Reshaping a minibinder for a FlgN family protein

The surface this binder covers is a long, mostly helical stretch of a FlgN family protein from Caldalkalibacillus, where hydrophobic side chains mix with polar and charged ones. The binder has 63 residues and lays the first of its two helices along that surface.

Target sequence: METHRELLQRLYAETCRIREQLARVHEDMNRNDPAVVEQLQAAVEARGHTIAKLQNLQQEGSLAWTGEEKELLARLREWEPELNERLRSLYTAFARQLQKLNQGKQAAHKYQQPYAAIYTDGTYIDKRK

Starting binder sequence: MKETPEERFRRQFIILFFAIVYSEYDLALLKALEDDDDDDDDEIEELRARYERVKRAFKEQLS

Predicted starting complex, target first:
């Protein structure tokens, strides 16, 4: 049975890996090798399993953080918004490219948040480059 | 046999959406691990439901 300290150390390593893999994803979808994006998915999923194990320990009431472990958690919490910001930037860029490919706001609406309304017409500005 | 450009782009977009859903859920869990504040439970449960729905969709591809 893994200790919470071992799980936290793995979580830290997995977060670093996600940061590395995310840096390899290009905003231009034509430039992304399928393996690059699939590696990102695998890294995110692996970390999710580690977090779920920590949550289970917390729910069982067996989890007590040391000061050092709290500092590590704080670093992870600081990094997550940076990861999320990059993911959302890529999401916006990918959504624009899909919208142009499908030539319609309906296709983009399937995959996008309400921000699609800002870009729905993709009008003369996109054609001017 | 070969993926069309649309299929390749759609796959990348779906994977990225999955990563965002994971990231939002993971952040909420990271905060809960240290804070133990019950007021966040409804938000965490909503995010968990979204996460489980996405996770199931991808697991069906593996099965």
């Amino acid at each position: 049975m893994e200790t919470h300290r071992e799980l936290l150390q793995r979580l830290y390593a997995e977060t670093c890996r996600i940061r590395e893999q995310l840096a390899r994803v290009h905003e231009d979808m034509n430039r992304n090798d399928p393996a690059v994006v699939e590696q990102l998915q695998a890294a995110v999923e692996a970390r999710g399993h580690t977090i779920a194990k920590l949550q289970n320990l917390q729910q069982e009431g067996s989890l007590a953080w040391t000061g050092e472990e709290k500092e590590l958690l704080a670093r992870l919490r600081e990094w997550e918004p940076e990861l999320n910001e990059r993911l959302r930037s890529l999401y916006t860029a990918f959504a624009r490219q899909l919208q142009k490919l499908n030539q319609g706001k309906q296709a983009a609406h399937k995959y996008q948040q309400p921000y699609a309304a800002i870009y729905t017409d993709g009008t003369y500005i996109d054609k001017r480059k | 046999m070969k993926e069309t450009p649309e299929e390749r782009f759609r796959r990348q977009f779906i994977i990225l959406f999955f990563a965002i859903v994971y990231s939002e859920y993971d952040l909420a869990l990271l905060k809960a691990l240290e804070d133990d504040d019950d007021d966040d439970d409804d938000e965490i449960e909503e995010l968990r439901a979204r996460y489980e729905r996405v996770k199931r969709a991808f697991k069906e591809q593996l099965s």

All structures and binding effects here are computed; nothing is measured. Each trial mutates the baseline, the best design so far, and is compared with it. Residues belong to the binder unless marked as the target's.

Q: Trial 1 changes F to L at position 17, in the first helix. What happens?

A: Predicted binding is essentially unchanged. F17 rests against target Y91, and leucine keeps that contact while adding target Y115. A smaller hydrophobic side chain seems able to stand in for the ring. The starting design remains the baseline.

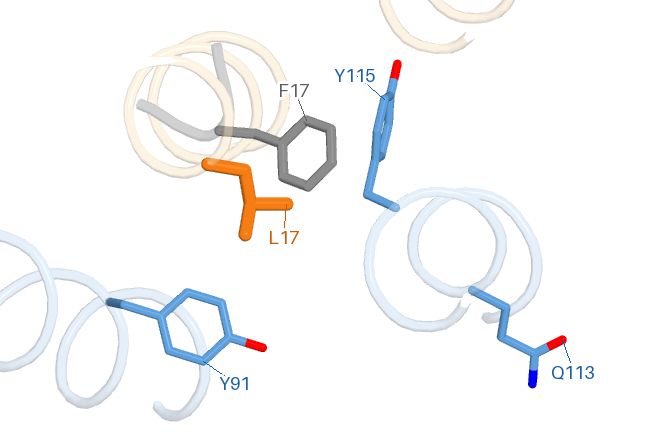
F to L at position 17, with the old side chain gray, the new one orange, and target Y91, Q113 and Y115 blue. The close-ups each come from a single predicted structure, whose polar contacts are dashed; the description keeps to bonds found in a majority of the models.

Q: Trial 2 pairs E to D at position 6 with F to M at position 58, one in each helix. How does it fare?

A: The pair is predicted to be tolerated, with no gain. The shorter acid loses E6's contact with target L101, while methionine meets target Q41 as phenylalanine does. Neither mutation is kept.

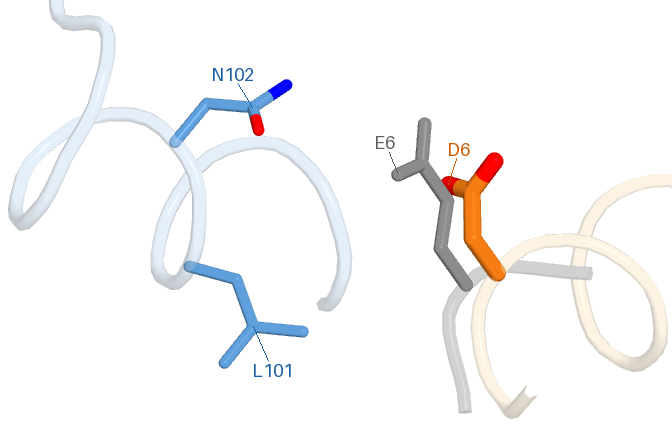
E to D at position 6, with target L101 and N102.

Q: What follows from D to Q at position 26, in the first helix, in trial 3?

A: Predicted affinity is far higher. D26 forms a salt bridge with target R47 but also sits close to the negative charge of target E80. Glutamine hydrogen bonds to target R47 and the backbone of target V44, and fits against target G48 and I51. The likely explanation is that a longer, neutral amide relieves the repulsion while still finding polar partners. This design becomes the baseline.

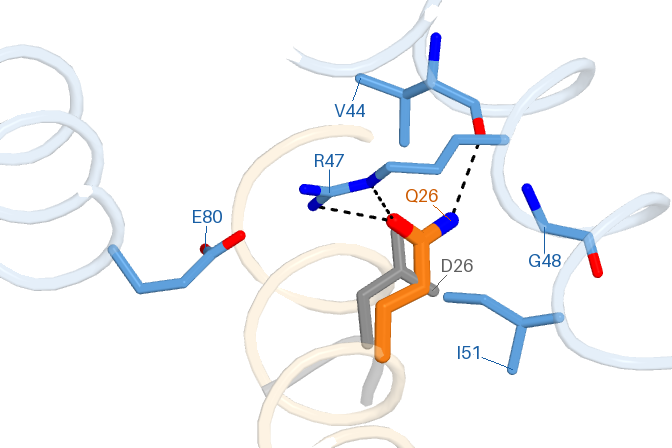
D to Q at position 26, with target V44, R47, G48, I51 and E80.

Q: Trial 4 makes E to Y at position 24, in the first helix, and D to N at position 36, in the loop. What is the effect?

A: This design is expected to be a much weaker binder, and it is set aside. E24 has no lasting contact in the baseline, whereas tyrosine lies against target N84. Asparagine turns a faint contact with target Q58 into a hydrogen bond. Elsewhere, A19 loses target L40 and K31 loses target R77. Those losses may contribute, but neither mutation can be blamed alone.

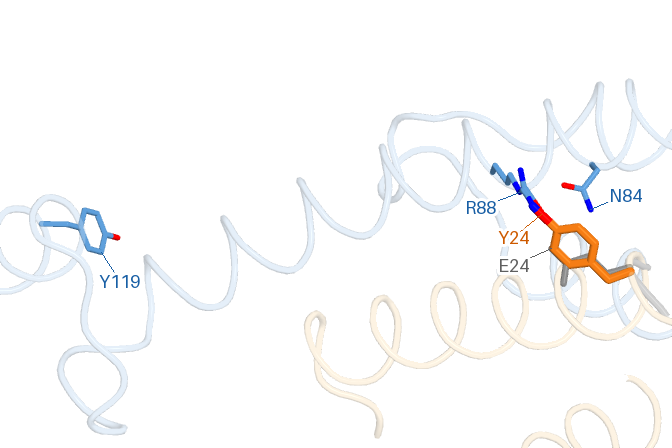
E to Y at position 24, with target N84, R88 and Y119.

Q: In trial 5 the second helix takes V to I at position 54 and Q to R at position 61. What results?

A: Predicted binding is reduced, so the baseline stands. Isoleucine gives up V54's contact with target I118, while arginine brings a previously unengaged position against target Y119. The binder shifts, parting R11 from its salt bridge with target E38 and F18 from target Q41 and E45. The cost may lie in this disturbance of the first helix.

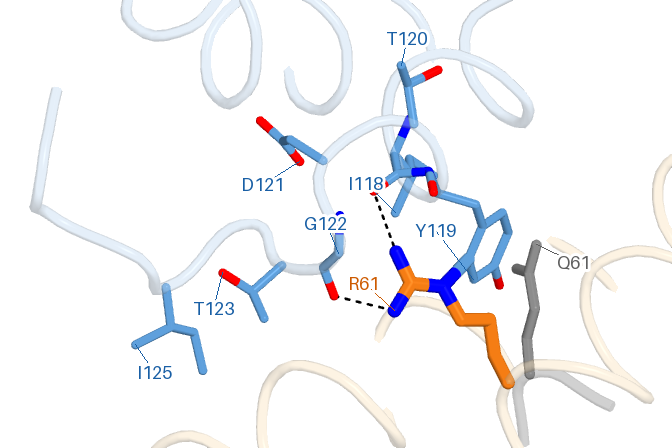
Q to R at position 61, with target I118, Y119 and T120.

Q: How does trial 6, with E to W at position 6 and S to V at position 23, compare?

A: Predicted affinity is about the same. Tryptophan keeps target L101 and exchanges target Y111 for target L98. Valine settles against target V44 and L87, which serine only grazes, but A19 loses target L40. The added hydrophobic surface on the first helix brings no clear benefit and is not retained.

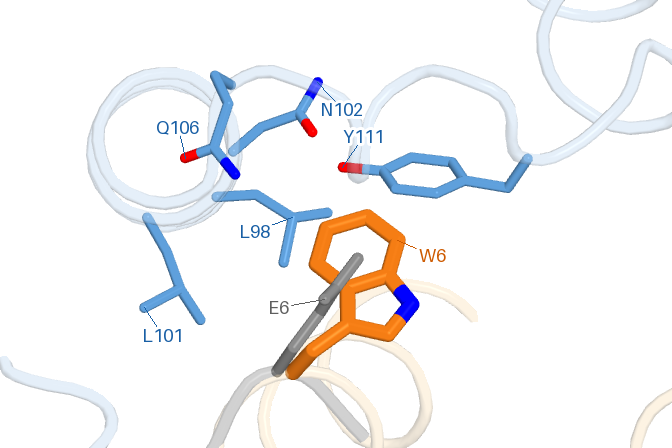
E to W at position 6, with target L98, L101 and Y111.

Q: Trial 7 combines L to Y at position 27, in the first helix, with A to V at position 57, in the second. What changes?

A: Predicted binding hardly moves, and the baseline stays. Tyrosine leans on target E80 just as leucine does. Valine skims target Y115 and I118, where alanine has no stable contact. Neither larger side chain appears to add much interface.

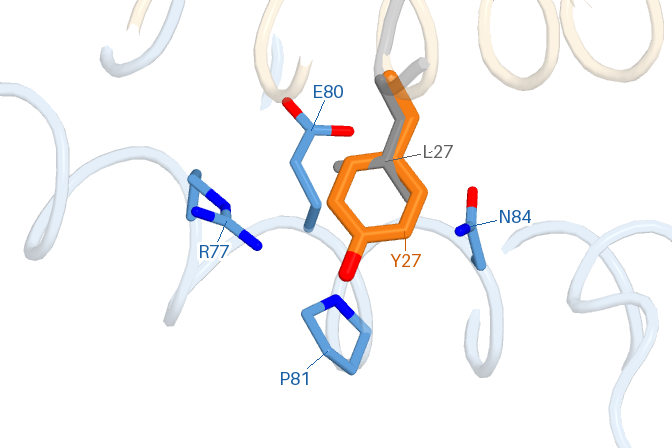
L to Y at position 27, with target R77, E80, P81 and N84.

Q: Trial 8 makes F to L at position 17, now alongside Q26. What is the outcome?

A: The mutation is again predicted to be tolerated, and is not adopted. In this baseline the ring touches target Y91, Y115 and Y119, while leucine touches target I118 instead. Partners change with little effect, suggesting that the ring is not essential here.

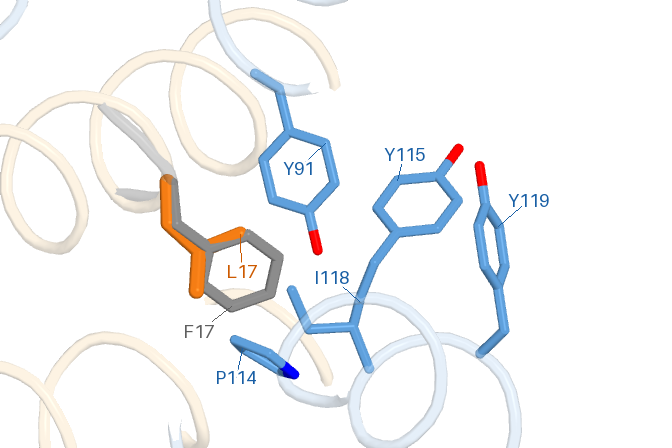
F to L at position 17, with target Y91, Y115, I118 and Y119.

Q: What comes of trial 9, with R to N at position 8 and R to H at position 53, one per helix?

A: The design is about level with the baseline by the score and does not replace it. R8 only brushes target N30, and asparagine lets that contact go. Histidine sits more firmly against target I118 than R53 does. Both arginines seem peripheral to the interface.

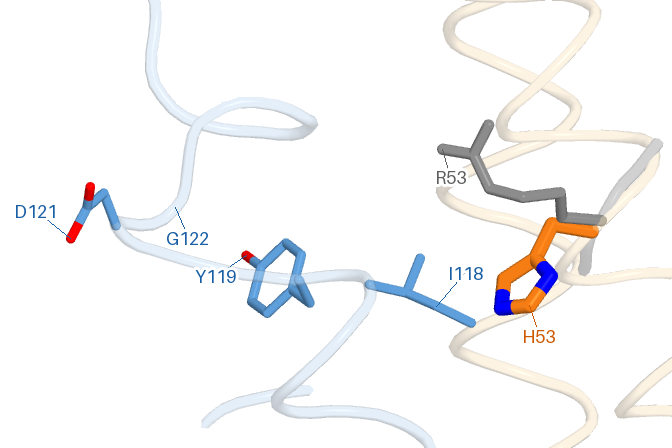
R to H at position 53, with target I118, Y119, D121 and G122.

Q: Trial 10 changes Q to E at position 26. How does the design respond?

A: Predicted affinity is far lower. Glutamate forms a salt bridge with target R47, but loses the hydrogen bond to the backbone of target V44 and lies near target E80, and the binder shifts. Although nearly the size of glutamine, a carboxylate cannot donate a hydrogen bond. Both acids thus trail the amide, which points to charge and hydrogen bonding more than length. Q26 stays.

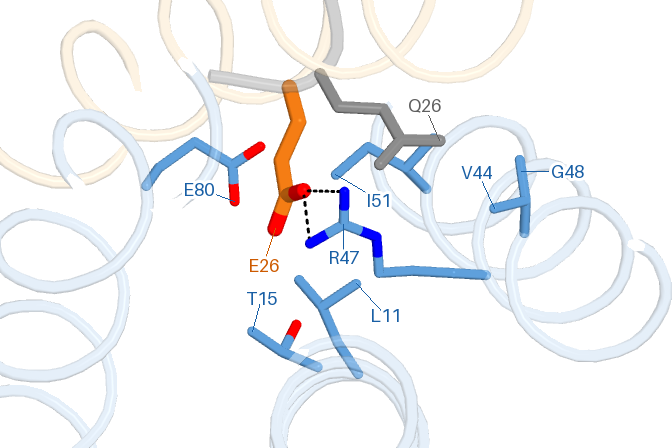
Q to E at position 26, with target V44, R47, I51 and E80.

Q: What does Y to L at position 22, in the first helix, do in trial 11?

A: It leaves predicted binding roughly unchanged. Tyrosine covers target V44, E45 and G48, and leucine holds on to all but the glycine. In this setting the smaller side chain seems to supply enough packing, though the baseline keeps Y22.

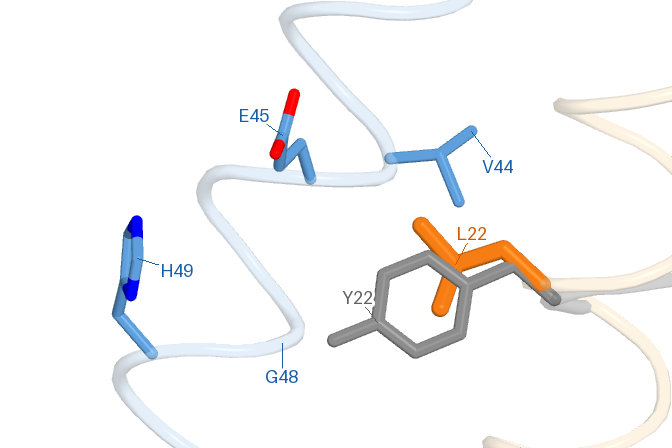
Y to L at position 22, with target V44, E45, G48 and H49.

Q: Trial 12 introduces L to F at position 16, midway along the first helix. What happens?

A: The mutation is predicted to be damaging and is dropped. Leucine nestles among target L90, Y91 and F94, and phenylalanine also reaches target L40. However, Q12 loses its hydrogen bonds to target N32 and the backbone of target M29. The bulkier ring may gain its contact at the expense of that nearby polar fit.

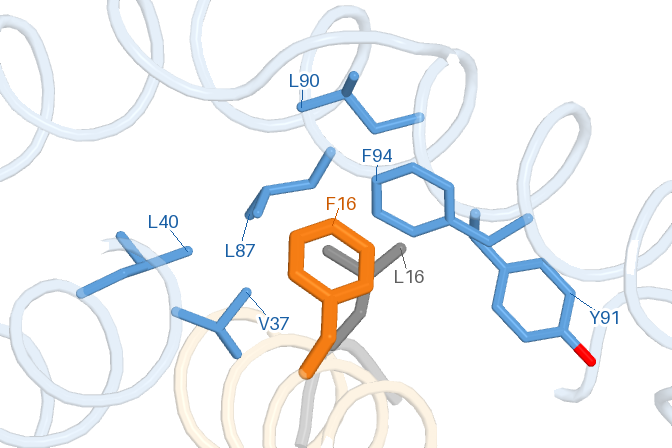
L to F at position 16, with target L40, L90, Y91 and F94.

Q: Trial 13 alters the first helix by I to L at position 20 and K to Q at position 31. Where does it land?

A: Predicted affinity is similar, and the baseline holds. Leucine keeps target L87 and Y91 and adds target R88. Q31 stays against target R77 and gains a backbone hydrogen bond with it. Meanwhile L33 loses its hold on target Q58 and W65, so gains and losses may cancel.

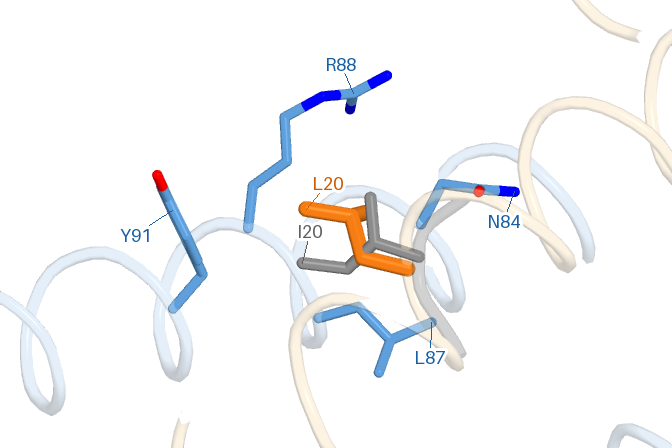
I to L at position 20, with target N84, L87, R88 and Y91.

Q: What is the effect of Q to R at position 12, in the first helix, in trial 14?

A: The result is expected to be a weaker binder. Glutamine tucks against target M29, V37 and F94, hydrogen bonding to target N32 and the backbone of target M29. Arginine trades all this for contact with target P34, and the binder moves. A long, charged side chain probably cannot fit where the amide does. Q12 is retained.

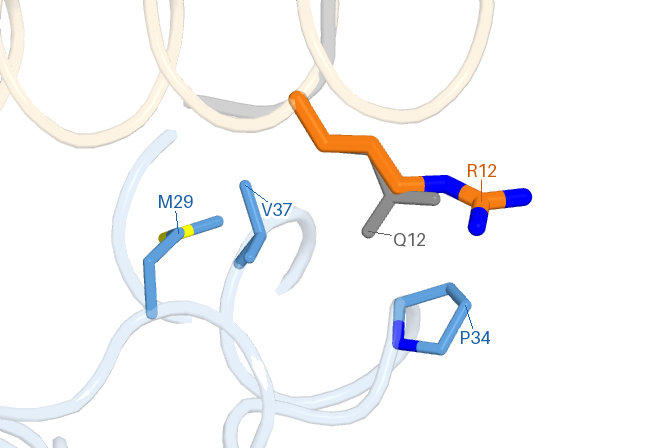
Q to R at position 12, with the old binder laid onto the new pose and target M29, P34 and V37 shown.

Q: Trial 15 makes P to R at position 5, near the start of the first helix. How does it compare?

A: Predicted binding is effectively unchanged. Proline only grazes target L101, and arginine is similarly distant from target N30 and L101. This looks like the rim of the interface, and the mutation is not carried forward.

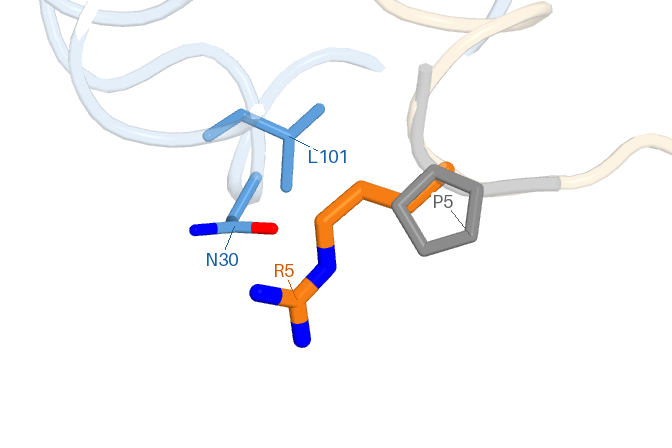
P to R at position 5, with target N30 and L101.

Q: And R to F at position 50, in the second helix, in trial 16?

A: This design is far inferior by the score and is discarded. Arginine has no persistent target contact, while phenylalanine meets target I118. The contacts do not explain the drop. One possibility is that R50 supports the binder's own structure.

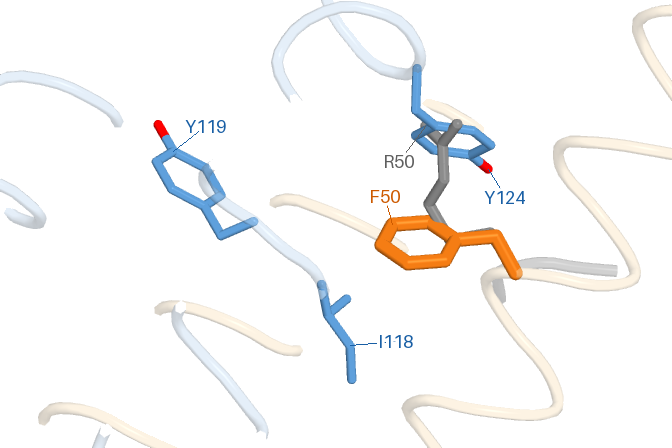
R to F at position 50, with target I118, Y119 and Y124.

Q: Trial 17 joins L to I at position 16 with F to Y at position 18, both in the first helix. What results?

A: Predicted binding is improved. Isoleucine keeps leucine's contacts with target L90, Y91 and F94 and adds target L87, changing shape without phenylalanine's bulk. Tyrosine stays against target Q41 and E45 and gains a hydrogen bond to the latter, presumably through its hydroxyl. Either or both could account for the gain, and both enter the baseline.

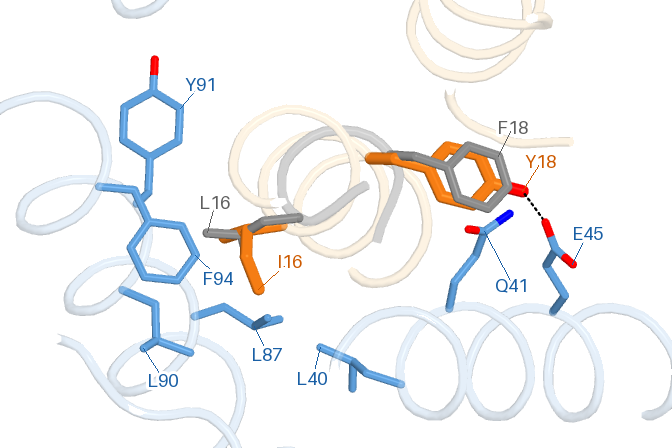
L to I at position 16 and F to Y at position 18, with target Q41, E45, L87, L90, Y91 and F94.

Q: Trial 18 applies Y to L at position 22 to this baseline. How does it fare?

A: Predicted affinity is lower, so Y22 remains. Leucine keeps target V44 and G48 but leaves target E45 for target R47 and I51. The binder shifts, breaking R11's salt bridge with target E38 and Y18's contact with target Q41. The contrast with trial 11 suggests that tolerance here depends on the neighboring binder residues.

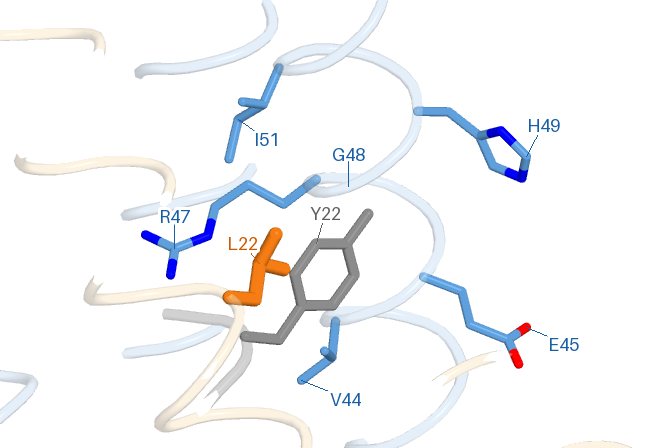
Y to L at position 22, with target V44, E45, R47, G48 and I51.

The best design comes from trial 17 and carries L to I at position 16, F to Y at position 18 and D to Q at position 26. Its predicted affinity is far higher than the starting design's, and its interface is modelled with confidence.

Final binder sequence: MKETPEERFRRQFIIIFYAIVYSEYQLALLKALEDDDDDDDDEIEELRARYERVKRAFKEQLS

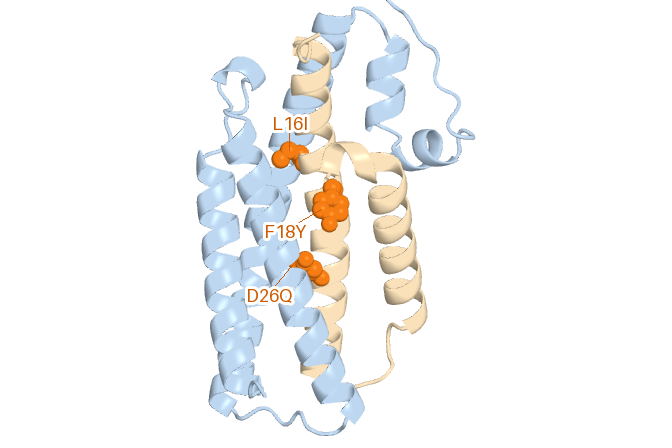
The whole final complex, with the target pale blue, the binder pale orange and the side chains that differ from the start as orange spheres.

For this target, the predictions favor a long helix with a hydrophobic face and well-placed amides. F9, F13, I16 and I20 cover the patch around target L87, Y91, F94 and L98, with a branched aliphatic side chain preferred to a ring at position 16. Glutamines at positions 12 and 26 hydrogen bond to both the target's backbone and its side chains. Tyrosines at positions 18 and 22 suit the surface around target E45, while R11, E24 and E34 form salt bridges with target E38, R88 and R77, respectively.

The predictions argue against an acid at position 26, even with a salt bridge on offer, and against arginine at 12, phenylalanine at 16 or 50, and leucine at 22 alongside I16 and Y18. They also disfavor Y24 paired with N36, and I54 paired with R61. Extra contacts at the margins bring little predicted benefit, and the favored designs keep the first helix seated with its glutamine hydrogen bonds intact.